The target is a DUF1292 domain-containing protein from Paenibacillus.

Target sequence: MELHIQEANMTKNADQSLQGNVVFRLEGYQFPYEISFFSKKGRDWDYSLHFTSESGDEEEFLKLDQRLTDDDDLFDALLDAALEQESEQ

Starting nanobody, numbered sequentially rather than by an antibody scheme: EVQLQASGGGLVQPGGSLRLSCAASGISVSDFTMSWYRQAPGKQREVVATITRTGYTRYQDSVEGRFTISRDMAKNTVYLQMNSLKPEDTAVYFCNAYTRRRGGPDYWGQGTQVTVSS

Folding the sequences together gives this model.
Amino acid sequence: MELHIQEANMTKNADQSLQGNVVFRLEGYQFPYEISFFSKKGRDWDYSLHFTSESGDEEEFLKLDQRLTDDDDLFDALLDAALEQESEQ
Amino acid sequence: EVQLQASGGGLVQPGGSLRLSCAASGISVSDFTMSWYRQAPGKQREVVATITRTGYTRYQDSVEGRFTISRDMAKNTVYLQMNSLKPEDTAVYFCNAYTRRRGGPDYWGQGTQVTVSS
Repeated sequence: MELHIQEANMTKNADQSLQGNVVFRLEGYQFPYEISFFSKKGRDWDYSLHFTSESGDEEEFLKLDQRLTDDDDLFDALLDAALEQESEQ
Repeated sequence: EVQLQASGGGLVQPGGSLRLSCAASGISVSDFTMSWYRQAPGKQREVVATITRTGYTRYQDSVEGRFTISRDMAKNTVYLQMNSLKPEDTAVYFCNAYTRRRGGPDYWGQGTQVTVSS
């Protein structure tokens, strides 16, 4: 899996919840995408996928979103990239 | 049936060391995020150390530098090396396997007692 991280951040909120974002390119995909992560306590994570300010492709987006639901290696690589940037607020 | 069998606890003096083992069956430890939790009497269970599927590790601040989580894929086992033990480390220690995506499997083992006392 050829994954390129362009931006990553993770913020711990006052209530101990965590929010993170990763902008990335993945081999086989024409456009970059942004994934947002959220967790109440840092254990279980929800995500949402977004276009960046660059153009994206709707078919590619849906394929990537589906892949994120069952490719744990990709999911974990993106989440770990965000977690390495953790800062407390 | 998934089983996580924790072992290696015991009584140790302050400054001593113990190595906990968590032998897994019914799952591969390489497919899960593996964690050690502990629970002292009258306290809530707390995470101590985590190793992700990709090998990234995280530690509770109070044990960082003293504890090391590791895994042996061939033995399907996760370890917690505990050095420089303190009375505050006294607790029942539990092994956990889970996926970090919400809604995934979440397995717990039986605990093993660690007591640090002179």

Every structure and outcome here is a computed prediction, and none has been tested experimentally.

Is binding to the target worse or better with R53Y and Y56H, both in the binder's CDR2?

Prediction: Far worse. The binder's R53 starts out forming salt bridges with the target's D73 and D76 and a hydrogen bond to the backbone of D72, while the binder's Y56 rests against target D80 and E84. The variant cannot be placed reliably on the target. Losing a positive charge beside clustered aspartates is a plausible cause, though the two mutations are not separated.

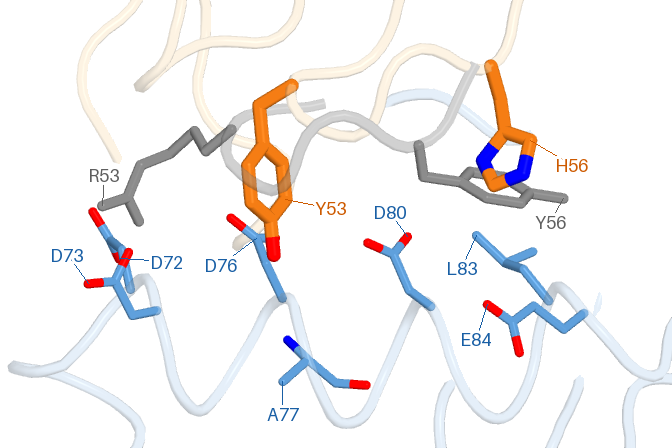
R53Y and Y56H near target D72, D73, D76, D80 and E84, with old side chains gray, new ones orange and target residues blue. Only one of the repeated predictions is pictured each time, with dashes for its possible hydrogen bonds; the text goes by what most predictions agree on, which may be fewer bonds.

Following T52N and Y56H in CDR2 and R102Y in CDR3, how does the binder compare with the running best, still the starting design?

Prediction: It binds comparably, and the mutations are not kept. N52 only grazes target D80, where threonine made a hydrogen bond, and H56 finds no lasting partner. Y102 gives up arginine's salt bridge to target D46, but still lies against D44 and D46 and keeps the backbone hydrogen bond with W45. Since Y56H is tolerated here, suspicion for the first trial falls on R53Y.

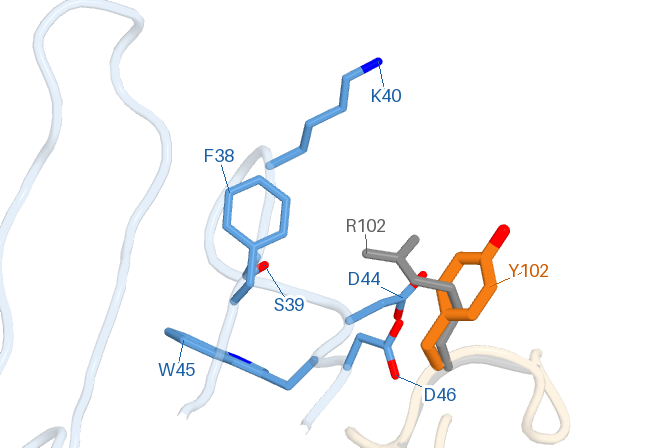
R102Y beside target D44, W45 and D46.

Are N96Y and D106L, in CDR3, likely to make the binder stickier toward the target?

Prediction: No, likely far less sticky. Both original residues hold the target's R43, N96 by a hydrogen bond and D106 by a salt bridge. The variant has no dependable bound structure. Leucine cannot pair with a charge and tyrosine may crowd the site, so either could be responsible.

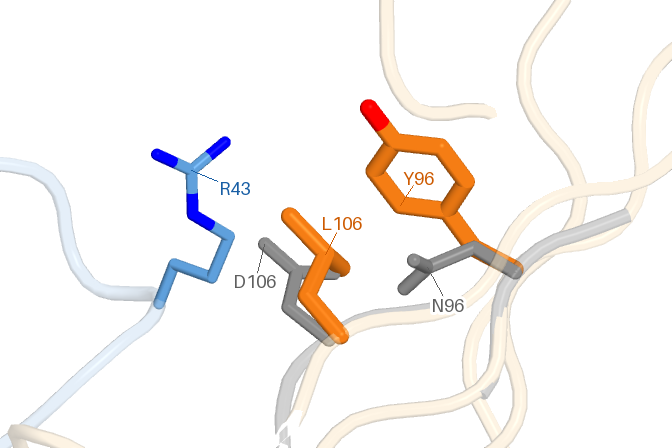
N96Y and D106L around target R43.

What is the impact of R53S and R101T on the binder's binding strength?

Prediction: Binding strength decreases sharply. The binder's R101, in CDR3, lies against target T69 and F75, donates hydrogen bonds to the backbone of L68 and T69, and forms a salt bridge with D72. With both arginines replaced, the model finds no convincing placement. Serine and threonine can form hydrogen bonds, but probably lack the reach and charge needed here.

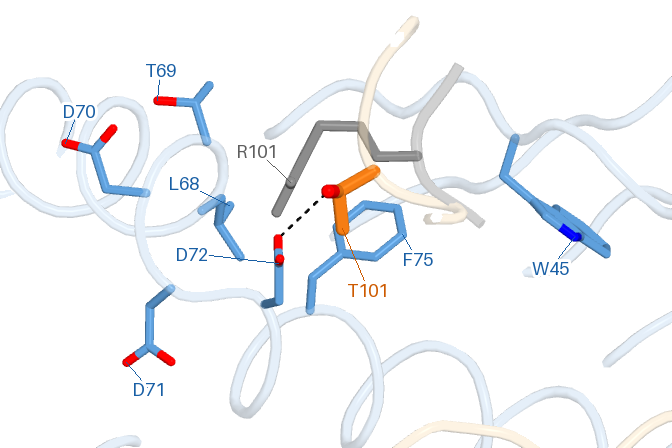
R101T near target L68, T69, D72 and F75.

If you tried R53Y with R101L in the binder, what outcome would you anticipate?

Prediction: A steep decline, with no trustworthy complex to inspect. Leucine might in principle suit the target's F75, but it cannot reproduce arginine's bonds to the target backbone or to D72. Tyrosine at binder position 53 likewise forfeits the salt bridges to target D73 and D76.

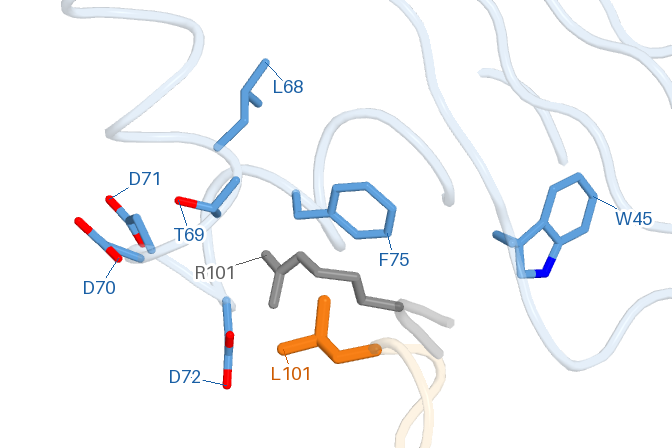
R101L near target L68, T69, D72 and F75.

Judge the R101E variant: does binding to the target drop?

Prediction: Yes, it drops heavily, and how the binder would sit becomes uncertain. This lone mutation shows that position 101 matters in its own right. Glutamate presumably repels the target's D72 and has no side-chain donor for the backbone carbonyls of L68 and T69.

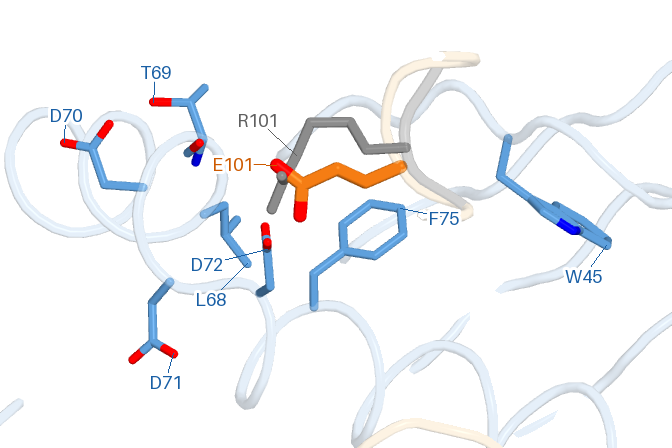
R101E among target L68, T69, D70, D71, D72 and F75.

Is binding worse or better with T52I and R102S?

Prediction: Better, and this becomes the running best. S102 trades arginine's salt bridge for a hydrogen bond to target D46, keeps the backbone pairing with W45 and adds another hydrogen bond to that residue's backbone. I52 only brushes target D80, and both it and the binder's T54 lose their hydrogen bonds there. The small serine may fit closer to the target backbone, but the credit belongs to the pair.

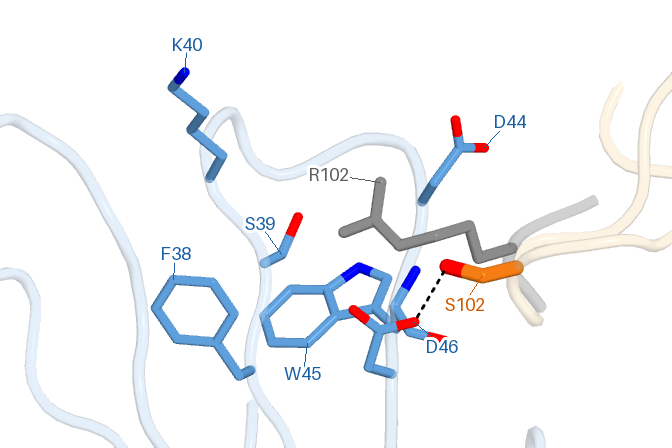
R102S beside target D44, W45 and D46.

Following N96E and S102F, how does the binder compare with the running best?

Prediction: It binds worse, so neither is kept. E96 gains a salt bridge with the target's R43, but the binder's framework residue Y37 loses its hydrogen bond to that arginine. F102 spreads over target D44, W45 and D46, retaining the backbone pairing while giving up serine's other hydrogen bonds. The new contacts apparently do not repay these losses.

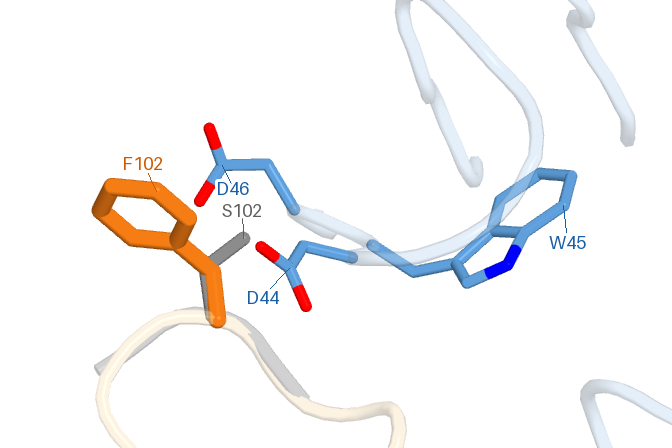
S102F against target D44, W45 and D46.

Are R53Y and R101F likely to make the binder stickier?

Prediction: No, likely much less sticky, and the variant cannot be positioned with any certainty. The arginines had salt bridges to the target's D72, D73 and D76. Aromatic rings offer ample surface, and phenylalanine could conceivably meet target F75, but neither ring brings the positive charge this acidic stretch seems to favor.

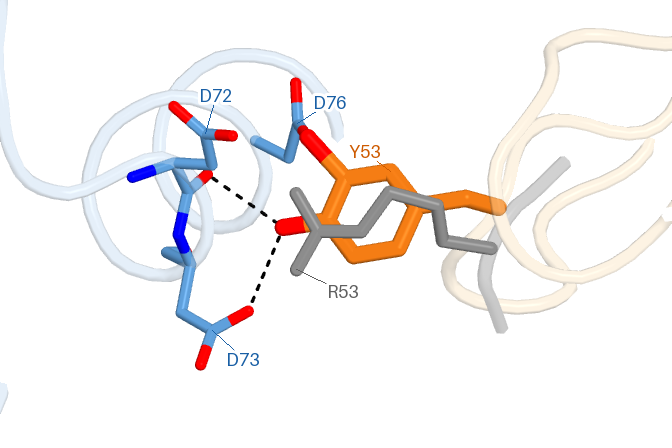
R53Y near target D72, D73 and D76.

How do R53F, T99H and S102F affect binding strength?

Prediction: Binding strength decreases greatly, leaving no reliable arrangement of the two proteins. The binder's T99, in CDR3, only skimmed target D44 and D72, whereas R53 held salt bridges to target D73 and D76, and S102 had hydrogen bonds to target W45 and D46. F102 still allowed a defined complex earlier, which makes R53F a likelier culprit, although T99H cannot be excluded.

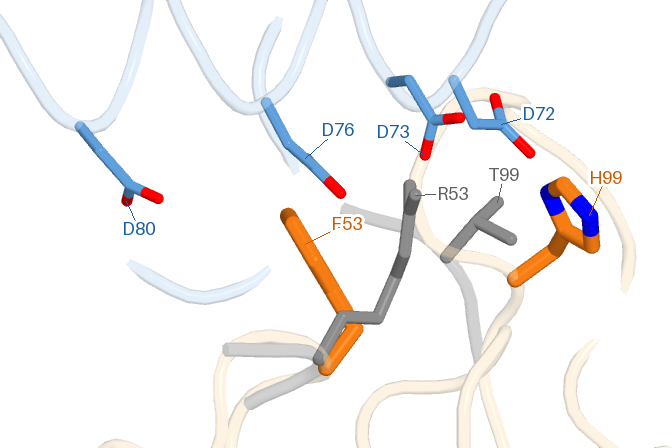
R53F and T99H, with the variant laid onto the earlier design's pose, near target D72, D73, D76 and D80.

What would you anticipate from R101Q together with D106S?

Prediction: A large decline, and the binding geometry is left unresolved. The pair removes the binder's salt bridges to the target's D72 and R43. Glutamine can still donate hydrogen bonds, but it is shorter than arginine and neutral, so polarity alone may not be enough at position 101. The share due to D106S is unknown.

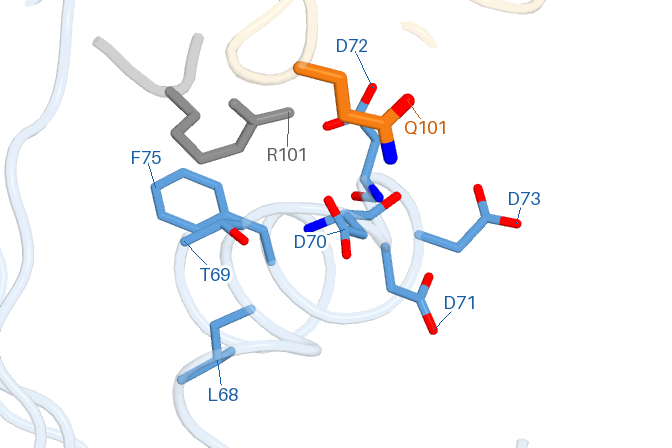
R101Q, with the variant laid onto the earlier design's pose, near target L68, T69, D72 and F75.

Judge the variant with R53M, Y98Q and R101T: does binding drop?

Prediction: Yes, it drops a long way, and no credible complex emerges. Methionine has much of arginine's length without its charge for target D73 and D76, and threonine has neither for D72. Y98Q also removes a CDR3 ring that lay against the target's R43. With so much changed together, no single loss can be blamed.

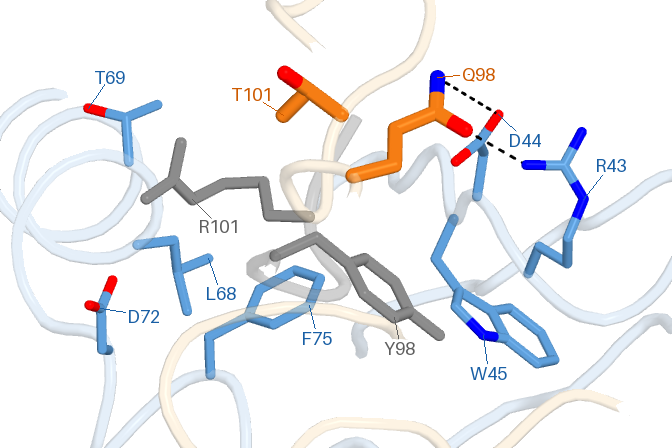
R101T and Y98Q with target R43, W45, L68, T69, D72 and F75.

Is binding worse or better with R58K in CDR2 and N96L in CDR3?

Prediction: Better, and both mutations enter the running best. R58 was by now only grazing target L83, and K58 has no consistent partner. L96 makes slight contact with the target's R43, which loses its hydrogen bonds from binder positions 96 and 37. These contacts do not explain the gain.

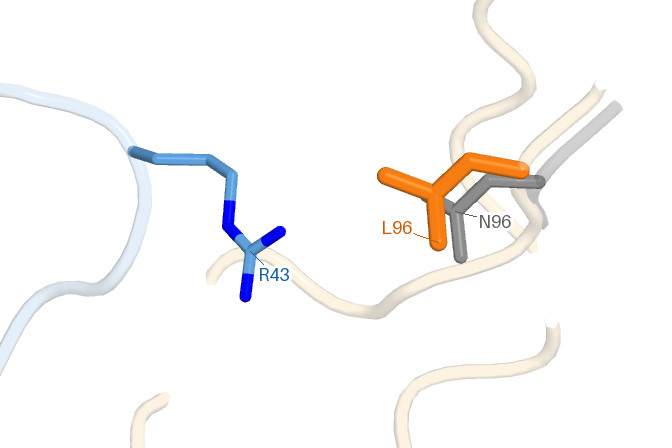
N96L next to target R43.

Following T33V, I52T and R100Y, how does the binder compare with the running best?

Prediction: It binds better, and all three are carried forward. In CDR3, R100 had salt bridges to target D76 and D80 and lay against L79. Y100 keeps the backbone pairing with target W45, nestles against W45, F75, D76 and L79, and forms a hydrogen bond to D80. A ring with a polar tip plausibly suits this hydrophobic patch with its acidic rim.

The restored T52 and its neighbor T54 regain their hydrogen bonds to target D80, while the binder's S102 loses its bonds to the target backbone. Position 33, in CDR1, has no persistent contact before or after. No mutation can be credited alone.

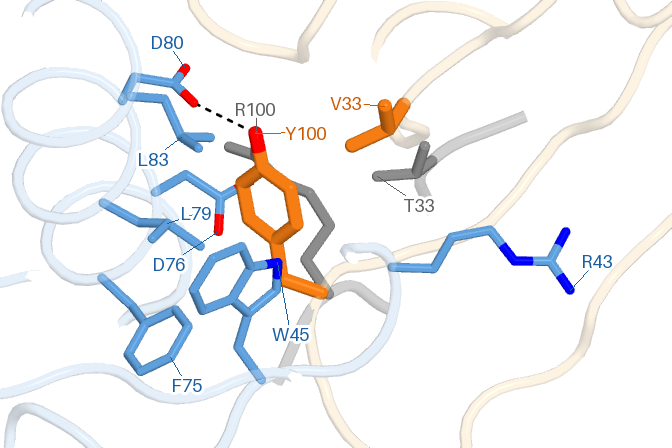
R100Y and T33V, shown with target W45, F75, D76, L79, D80 and L83.

Is S102L likely to make the binder stickier?

Prediction: Yes, likely stickier, and it joins the running best. In the current design serine makes only glancing contact with target D44, W45 and D46, whereas leucine settles against them. As this is the only mutation, the gain is its own, probably from covering surface that serine had left open.

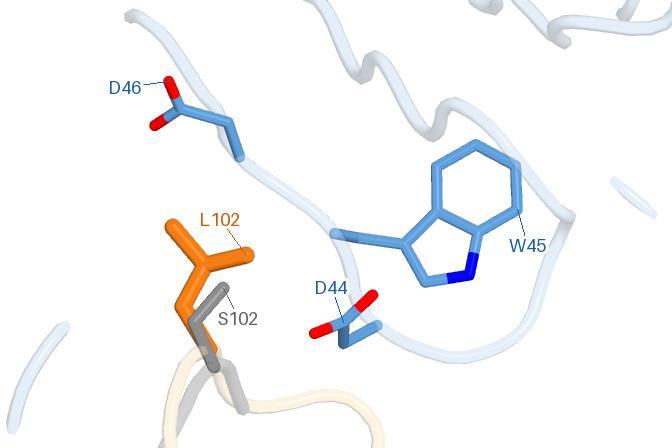
S102L against target D44, W45 and D46.

What do R53K and L96F do to binding strength?

Prediction: Binding strength decreases sharply, so both are discarded. K53 preserves the salt bridges to target D73 and D76 but loses the hydrogen bond to the backbone of D72. F96 leans on target R43, as leucine had come to do. Elsewhere, binder Y37 loses its renewed bond to R43, and binder T54 and Y100 lose contact with target D76 and F75, respectively. Arginine's branched head may matter beyond its charge, or the larger phenylalanine may shift the interface.

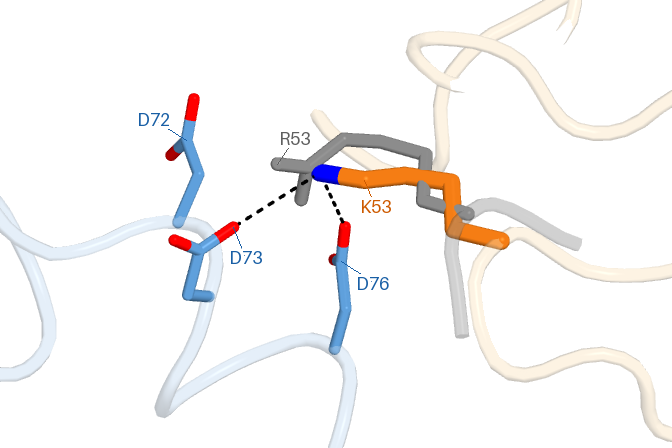
R53K near target D72, D73 and D76.

If you tried R101N and G103Y in CDR3, what would you anticipate?

Prediction: A steep decline, so the running best stands. N101 loses arginine's contacts with target L68, T69, D72 and F75 and merely brushes D44. The binder's G103 skimmed that same aspartate, but Y103 finds no stable partner. Binder Y37, Y100 and L102 also lose contact with target R43, L83 and W45, respectively. Asparagine is probably too short to anchor the loop, and replacing glycine may alter its shape.

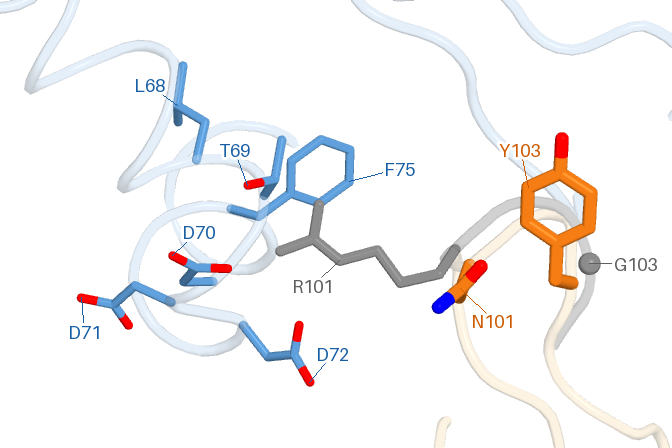
R101N and G103Y near target L68, T69, D72 and F75.

Judge the variant with K58R and L102R: does binding drop?

Prediction: Yes, it drops greatly, and neither is kept. K58 now has a salt bridge to target E86, which arginine preserves. R102 gains salt bridges to target D44 and D46 but gives up leucine's snug contact with them and W45, while binder Y100 loses touch with target L83. Close packing may be worth more here than exposed charge pairs, though K58R could contribute.

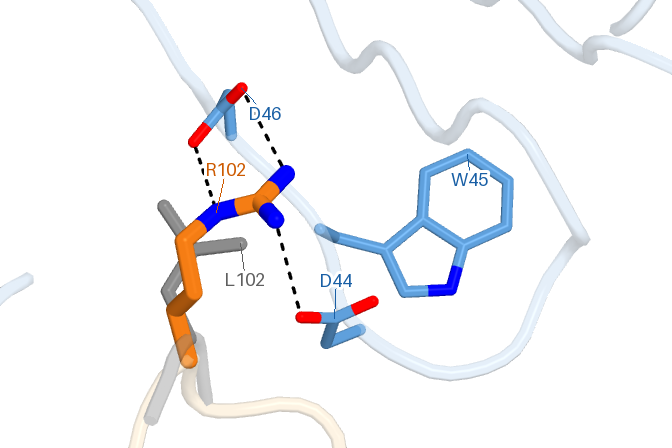
L102R beside target D44, W45 and D46.

The best design overall carries T33V, R58K, N96L, R100Y and R102L, with T52 back in place. It is predicted to bind far better than the start, and its modelled interface is well defined.

Final sequence: EVQLQASGGGLVQPGGSLRLSCAASGISVSDFVMSWYRQAPGKQREVVATITRTGYTKYQDSVEGRFTISRDMAKNTVYLQMNSLKPEDTAVYFCLAYTYRLGGPDYWGQGTQVTVSS

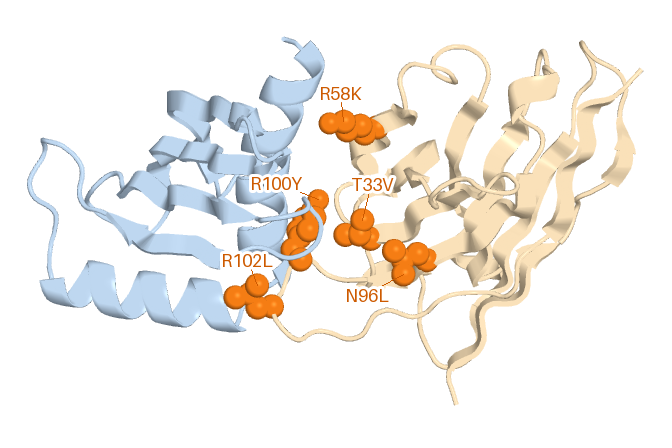
The whole final complex, with the target pale blue, the binder pale orange and side chains that differ from the start as orange spheres.

So what does this target want from a binder? The predictions favor arginine at binder positions 53 and 101, pairing with the target's D72, D73 and D76 and reaching its backbone. Every variant replacing either fares far worse, although only R101E is tried alone. They also favor tyrosine at 100, across the target's W45, F75, L79 and L83, and leucine at 102, against D44, W45 and D46.

Around that core, the favored binder offers threonines at 52 and 54 to target D80, Y56 to L83 and E84, and K58 to E86. It surrounds the target's R43 with Y37, L96, Y98 and D106.

The predictions argue against acid at binder position 101 and, less firmly because other mutations came along, against aromatic rings at 96 or removing the charge at 106. They also caution against adding arginine wherever the target is acidic, since the best design has uncharged side chains at 100 and 102, where the start had salt bridges.